Researcher: A tryptophan sits among acidic side chains at a mostly helical site on our target, the terminase ATPase subunit N-terminal domain-containing protein from Komagataeibacter nataicola. The binder is a nanobody, numbered sequentially along its chain.

Target: MMTIMNEDYRDGFVDYLITHSLLETAKKYKMSESSVVNYKNRWFTKKDHEDFKKLRKDKRQEEFMKLYYEGFSQMEIAKNMNVTRSVVTYYKQKYIDAK

Starting nanobody: QVQLQESGGGLVAAGGSLRLSCAASGNTLLIRIMGWYRQAPGKERELVASITRFGSTNYADSVKGRFTISRDNAKNTVYLAMASLKPEDTAVYYCAAARRSPGATLRNPNNPNIYWGQGTQVTVSS

Modeller: All the structures and outcomes here are computed, judged at a predicted interface rather than measured.

Researcher: The first trial is Ser56→Asp in the nanobody's CDR2, where serine hydrogen-bonds to target Asp8. How does the predicted favourability of binding change?

Modeller: It is essentially unaffected, so the starting sequence remains the working design. The aspartate rests against target Glu7 and makes a backbone hydrogen bond with it, perhaps offsetting the repulsion from Glu7 and Asp8.

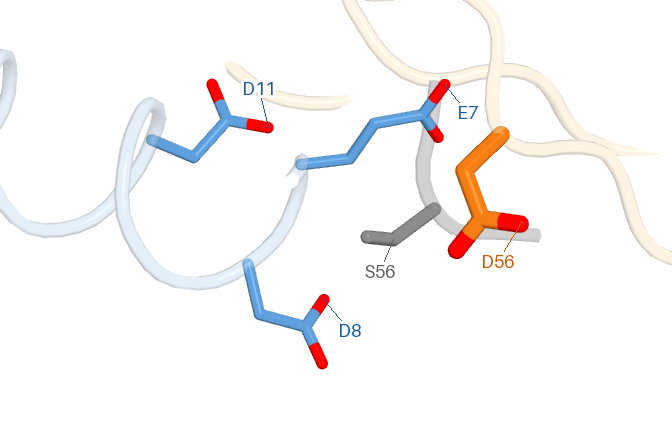
Ser56→Asp near Glu7, Asp8 and Asp11, with the old side chain gray, the new one orange and target residues blue. Throughout, dashed lines are the polar contacts of just the one model drawn; the discussion ignores those that don't recur across predictions.

Researcher: Arg53 in CDR2 forms a salt bridge with target Asp48. Is predicted binding up, down or flat after Arg53→His?

Modeller: Sharply down, and the complex can no longer be placed reliably. Histidine is shorter and mostly uncharged, so it probably cannot keep that bridge.

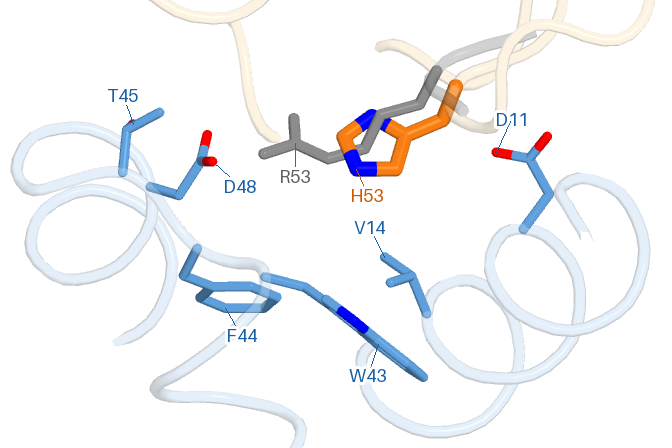
Arg53→His with target Trp43, Phe44 and Asp48.

Researcher: Back to Ser56 and its bond to target Asp8. Is Ser56→Thr expected to improve binding, or is it a liability?

Modeller: Neither; it is predicted to be neutral, and serine stays. Threonine hydrogen-bonds to target Glu7 instead, plausibly an even trade for a similar small hydroxyl side chain.

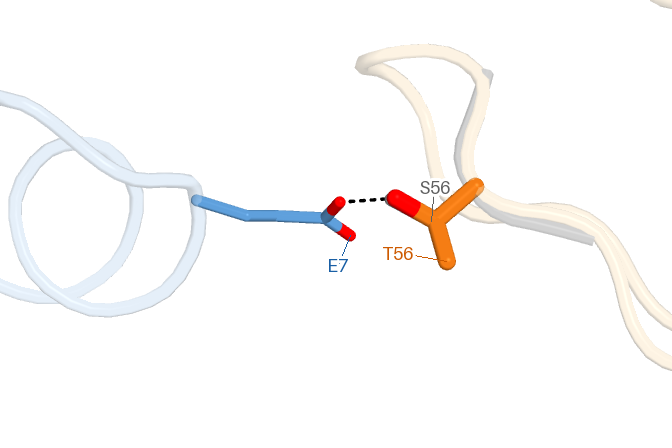
Ser56→Thr beside target Glu7.

Researcher: Asn27 in CDR1 lies against target Asp51 and Leu55. Can Asn27→Phe out-bind the working design?

Modeller: Yes, it is predicted to, and the replacement is carried forward. The ring keeps both contacts and adds target Lys54. Nearby, the nanobody's Leu29 gains a backbone hydrogen bond to target Asp51, while its Thr28 loses a bond to target Lys47. The ring likely covers the leucine and the lysine's hydrocarbon stem better than a small amide does.

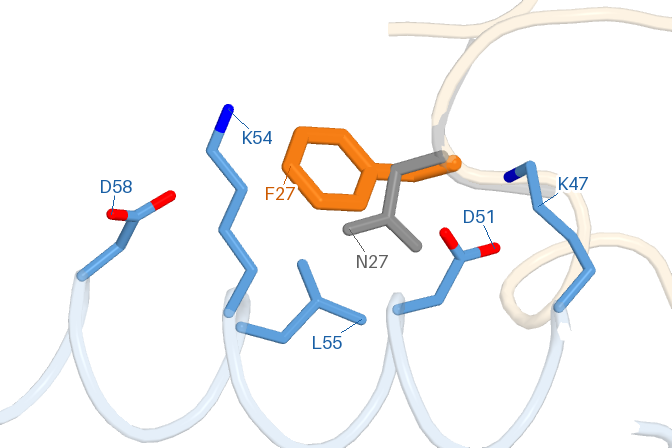
Asn27→Phe with target Asp51, Lys54 and Leu55.

Researcher: Leu29, also in CDR1, nestles among target Ile18, Phe44, Asp48, Asp51 and Phe52. What does Leu29→Phe do to computed binding?

Modeller: It becomes far less favourable, with no trustworthy arrangement of the two proteins. Phenylalanine is hydrophobic too, so I suspect the rigid ring is a poor fit for the space leucine fills.

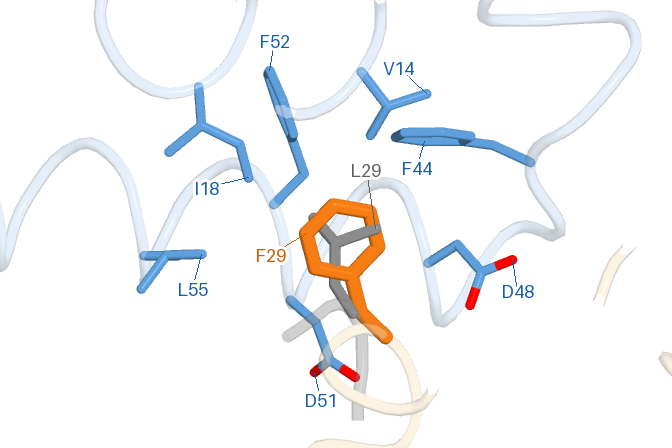
Leu29→Phe among target Ile18, Phe44 and Phe52.

Researcher: Phe54 in CDR2 touches target Glu7, Arg10, Asp11 and Trp43. With Phe54→Trp, does the prediction go up, down or stay flat?

Modeller: Up, and Trp54 joins the working design. It still lies against Glu7, Arg10 and Trp43, and hydrogen-bonds to Asp11. An indole offers both a broad face and an NH donor, which probably suits this partly aromatic, partly acidic patch. Elsewhere, the nanobody's Arg32 gains contact with target Val14, while its Arg100 stops resting on Val14 and Asp15.

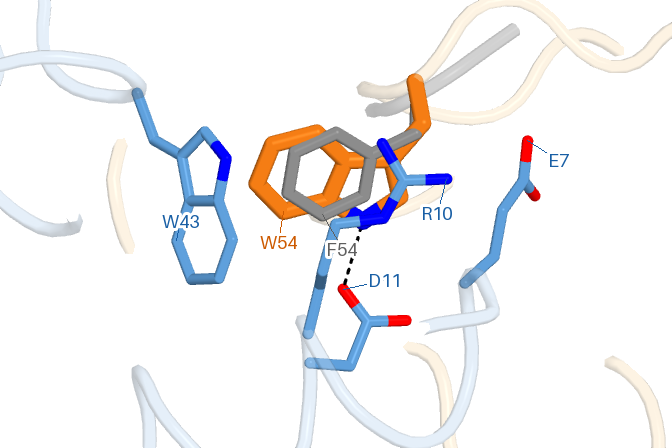
Phe54→Trp with target Glu7, Arg10, Asp11 and Trp43.

Researcher: Leu29 has the same neighbours, including target Ile18, Phe44 and Phe52. With Trp54 present, does Leu29→Phe help or hurt?

Modeller: It is again a severe predicted liability, leaving the binding position uncertain. The change in CDR2 apparently does nothing to accommodate a ring here.

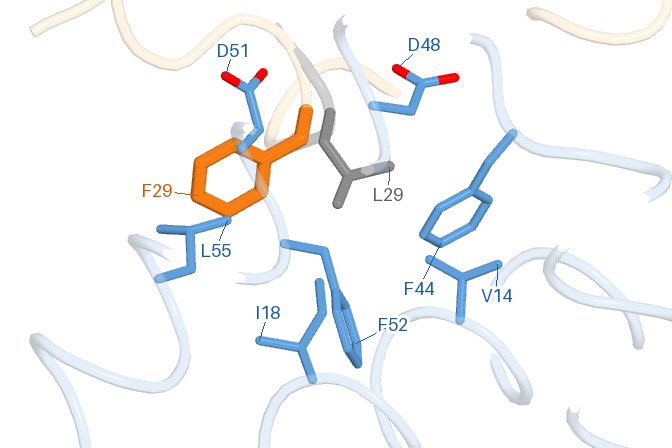
Leu29→Phe in the Trp54 design, with target Ile18, Phe44 and Phe52.

Researcher: Could Trp54→Arg beat the working design, given tryptophan's contacts with target Glu7, Arg10, Asp11 and Trp43?

Modeller: No, its predicted binding falls far short. Arginine forms a salt bridge with Glu7 but gives up the other contacts, and the nanobody shifts. Its Gly26 and Thr28 lose backbone hydrogen bonds to target Lys47 and Asp51, and its Leu29 leaves target Ile18. The aromatic ring seems to help seat the whole binder in a way that a charge pair cannot.

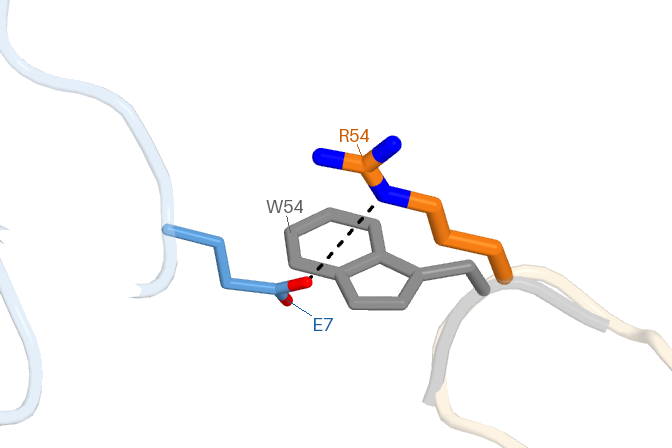
Trp54→Arg beside target Glu7.

Researcher: In the working design, the nanobody's Ser56 now hydrogen-bonds to target Glu7 through both backbone and side chain. How does Ser56→Tyr affect modelled binding?

Modeller: Its favourability drops steeply, and no dependable complex emerges. Tyrosine keeps a hydroxyl, but on a large ring that may not fit so close to the target helix.

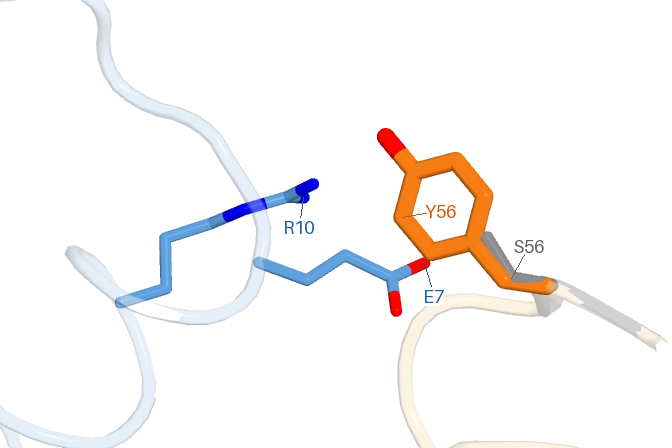
Ser56→Tyr near target Glu7 and Arg10.

Researcher: The nanobody's Arg53 now bonds to the backbone of target Trp43 as well as pairing with Asp48. Which way does predicted binding move after Arg53→Asn?

Modeller: Far down, with the docking left unresolved. Asparagine can donate hydrogen bonds, but presumably lacks the reach and charge to serve both partners.

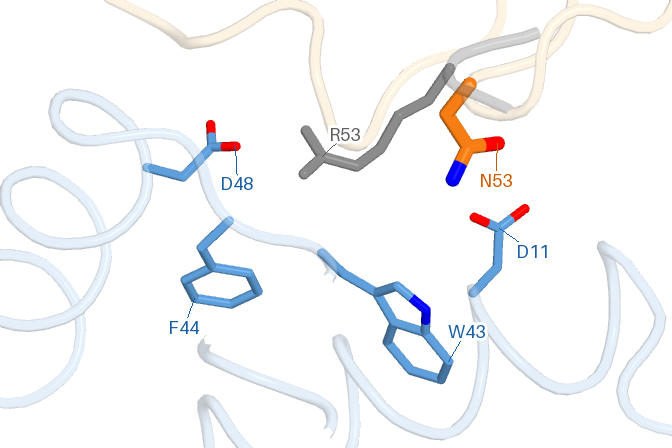
Arg53→Asn with target Trp43, Phe44 and Asp48.

Researcher: Is Ser56→Glu an asset or a liability, in place of the serine bonded to target Glu7?

Modeller: A major liability in the prediction, which finds no convincing placement. Repulsion from Glu7 may contribute, but aspartate is tolerated in the starting design, so charge alone is an incomplete explanation. Glutamate's extra length could matter, as could the replacements adopted since.

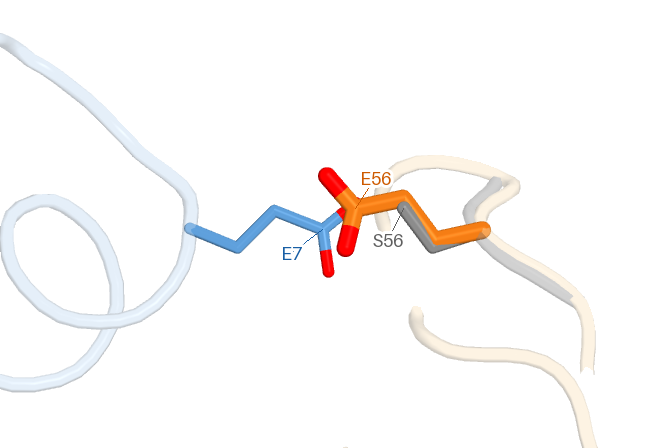
Ser56→Glu beside target Glu7.

Researcher: Can Leu29→Ser outdo the working design, with its leucine against target Ile18, Phe44 and Phe52?

Modeller: No, it is predicted to bind far worse, and its position on the target is unclear. Serine would leave those hydrophobic residues poorly covered. Together with phenylalanine, this suggests the spot needs both nonpolar character and the right size.

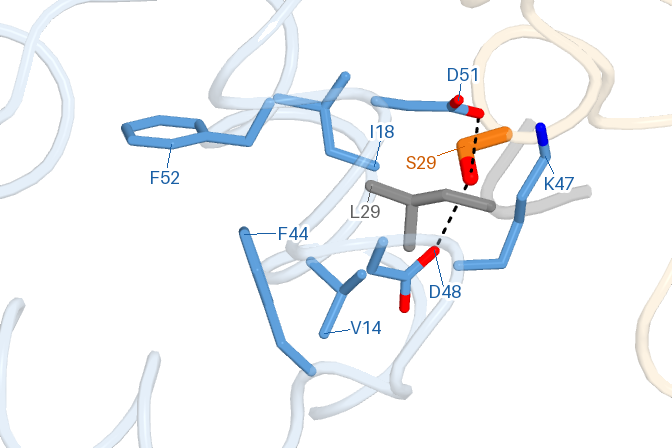
Leu29→Ser among target Ile18, Phe44 and Phe52.

Researcher: Arg53→Gly removes the side chain that reaches target Trp43 and Asp48. What happens to the expected favourability of binding?

Modeller: It falls heavily, again without a reliable complex. Histidine, asparagine and glycine all lack a long, positively charged side chain, which points to the Asp48 salt bridge as an anchor.

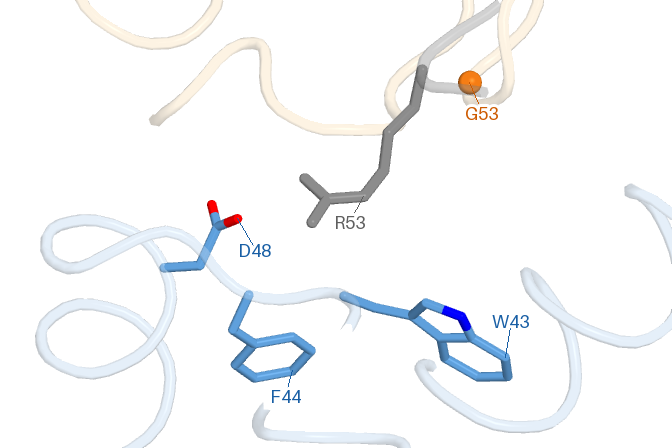
Arg53→Gly with target Trp43, Phe44 and Asp48.

Researcher: Arg32 in CDR1 forms salt bridges with target Asp11 and Asp15, bonds to the Asp11 backbone and touches Val14. Up, down or flat after Arg32→Lys?

Modeller: Predicted binding is up, and the working design takes Lys32. Lysine keeps only the Asp15 bridge and contact with Asp11. The nanobody's Leu29 now reaches target Val14, while its Arg53 and Ser56 lose their backbone hydrogen bonds with Trp43 and Glu7. The slimmer side chain may let Leu29 settle in, but the contacts alone do not explain the gain.

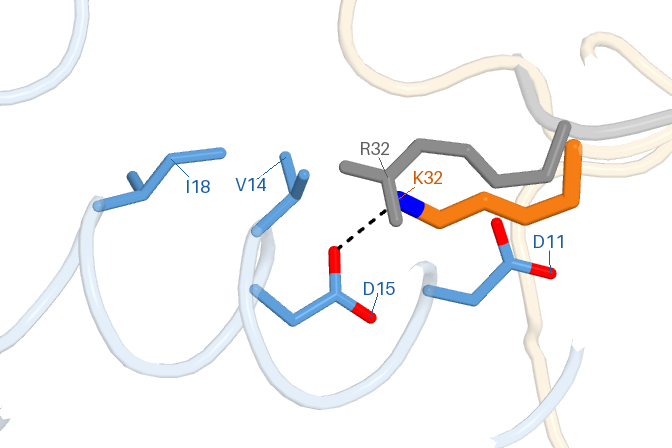
Arg32→Lys with target Asp11, Val14 and Asp15.

Researcher: Gly55 in CDR2 only grazes target Glu7. Does Gly55→Arg strengthen or weaken modelled binding?

Modeller: Neither, so glycine stays. The arginine finds no lasting partner on the target. A positive charge near an acidic surface seems to add little unless it can reach a carboxylate.

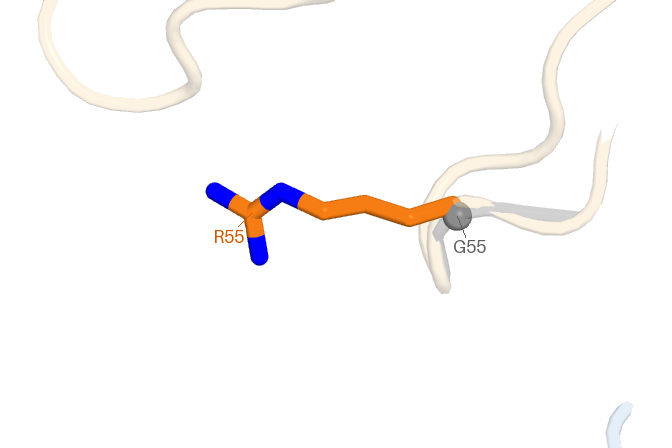
Close-up of Gly55→Arg, with no target residue near enough to draw.

Researcher: Ser101 in CDR3 rests on target Asp11. Can Ser101→Tyr bind better than the working design?

Modeller: No, the prediction is roughly a tie, and serine is kept. Tyrosine makes no persistent target contact, and the nanobody's Leu29 loses touch with target Val14. Both lost contacts appear to be minor.

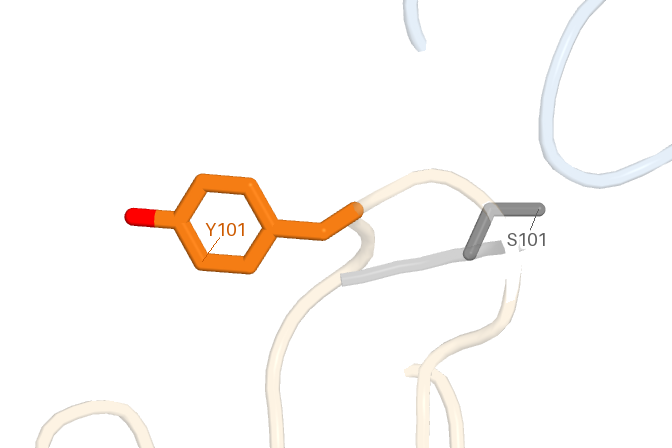
Close-up of Ser101→Tyr, with no target residue near enough to draw.

Researcher: Arg99 in CDR3 has no stable contact with the target. How does computed binding respond to Arg99→Leu?

Modeller: It is about unchanged, and arginine stays. Leucine does not engage the target either. The nanobody's Arg53 and Ser56 regain their backbone bonds and its Trp54 rests on target Asp11, while its Leu29 leaves target Val14 and its Lys32 loses the Asp15 bridge. These shifts may simply cancel.

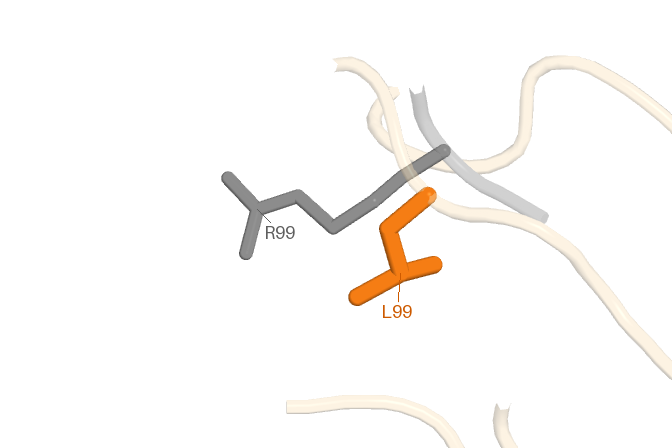
Close-up of Arg99→Leu, with no target residue near enough to draw.

Researcher: Which design comes out best overall?

Modeller: Asn27→Phe + Arg32→Lys + Phe54→Trp. It is predicted to bind far better than the starting nanobody, though confidence in its interface is only moderate.

Final nanobody: QVQLQESGGGLVAAGGSLRLSCAASGFTLLIKIMGWYRQAPGKERELVASITRWGSTNYADSVKGRFTISRDNAKNTVYLAMASLKPEDTAVYYCAAARRSPGATLRNPNNPNIYWGQGTQVTVSS

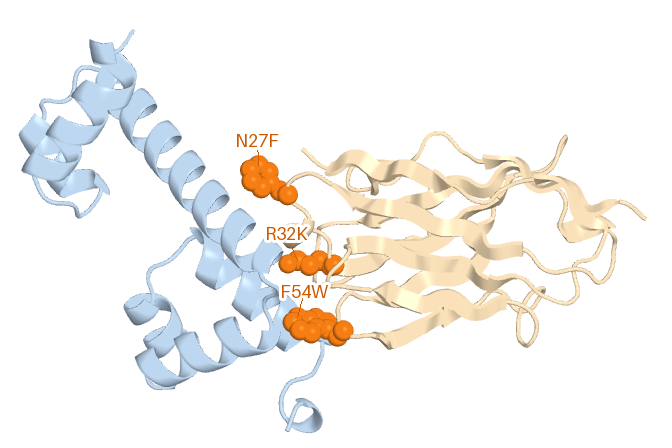
The final complex, with the target pale blue, the nanobody pale orange and the side chains that differ from the start as orange spheres.

Researcher: What does this target want from a binder?

Modeller: The predictions favour an interface carried by CDR1 and CDR2. In CDR1, they favour leucine at 29 against target Val14, Ile18, Phe44 and Phe52, phenylalanine at 27 over target Lys54 and Leu55, and lysine at 32 near target Asp15. In CDR2, they favour arginine at 53 for target Asp48, tryptophan at 54 between target Trp43 and Asp11, and a small residue at 56 beside target Glu7.

They argue against a ring or a small polar residue at 29, a shorter, uncharged side chain at 53, arginine at 54, and tyrosine or glutamate at 56. The replacements tried at 55, 99 and 101 do not engage the target and bring no predicted benefit.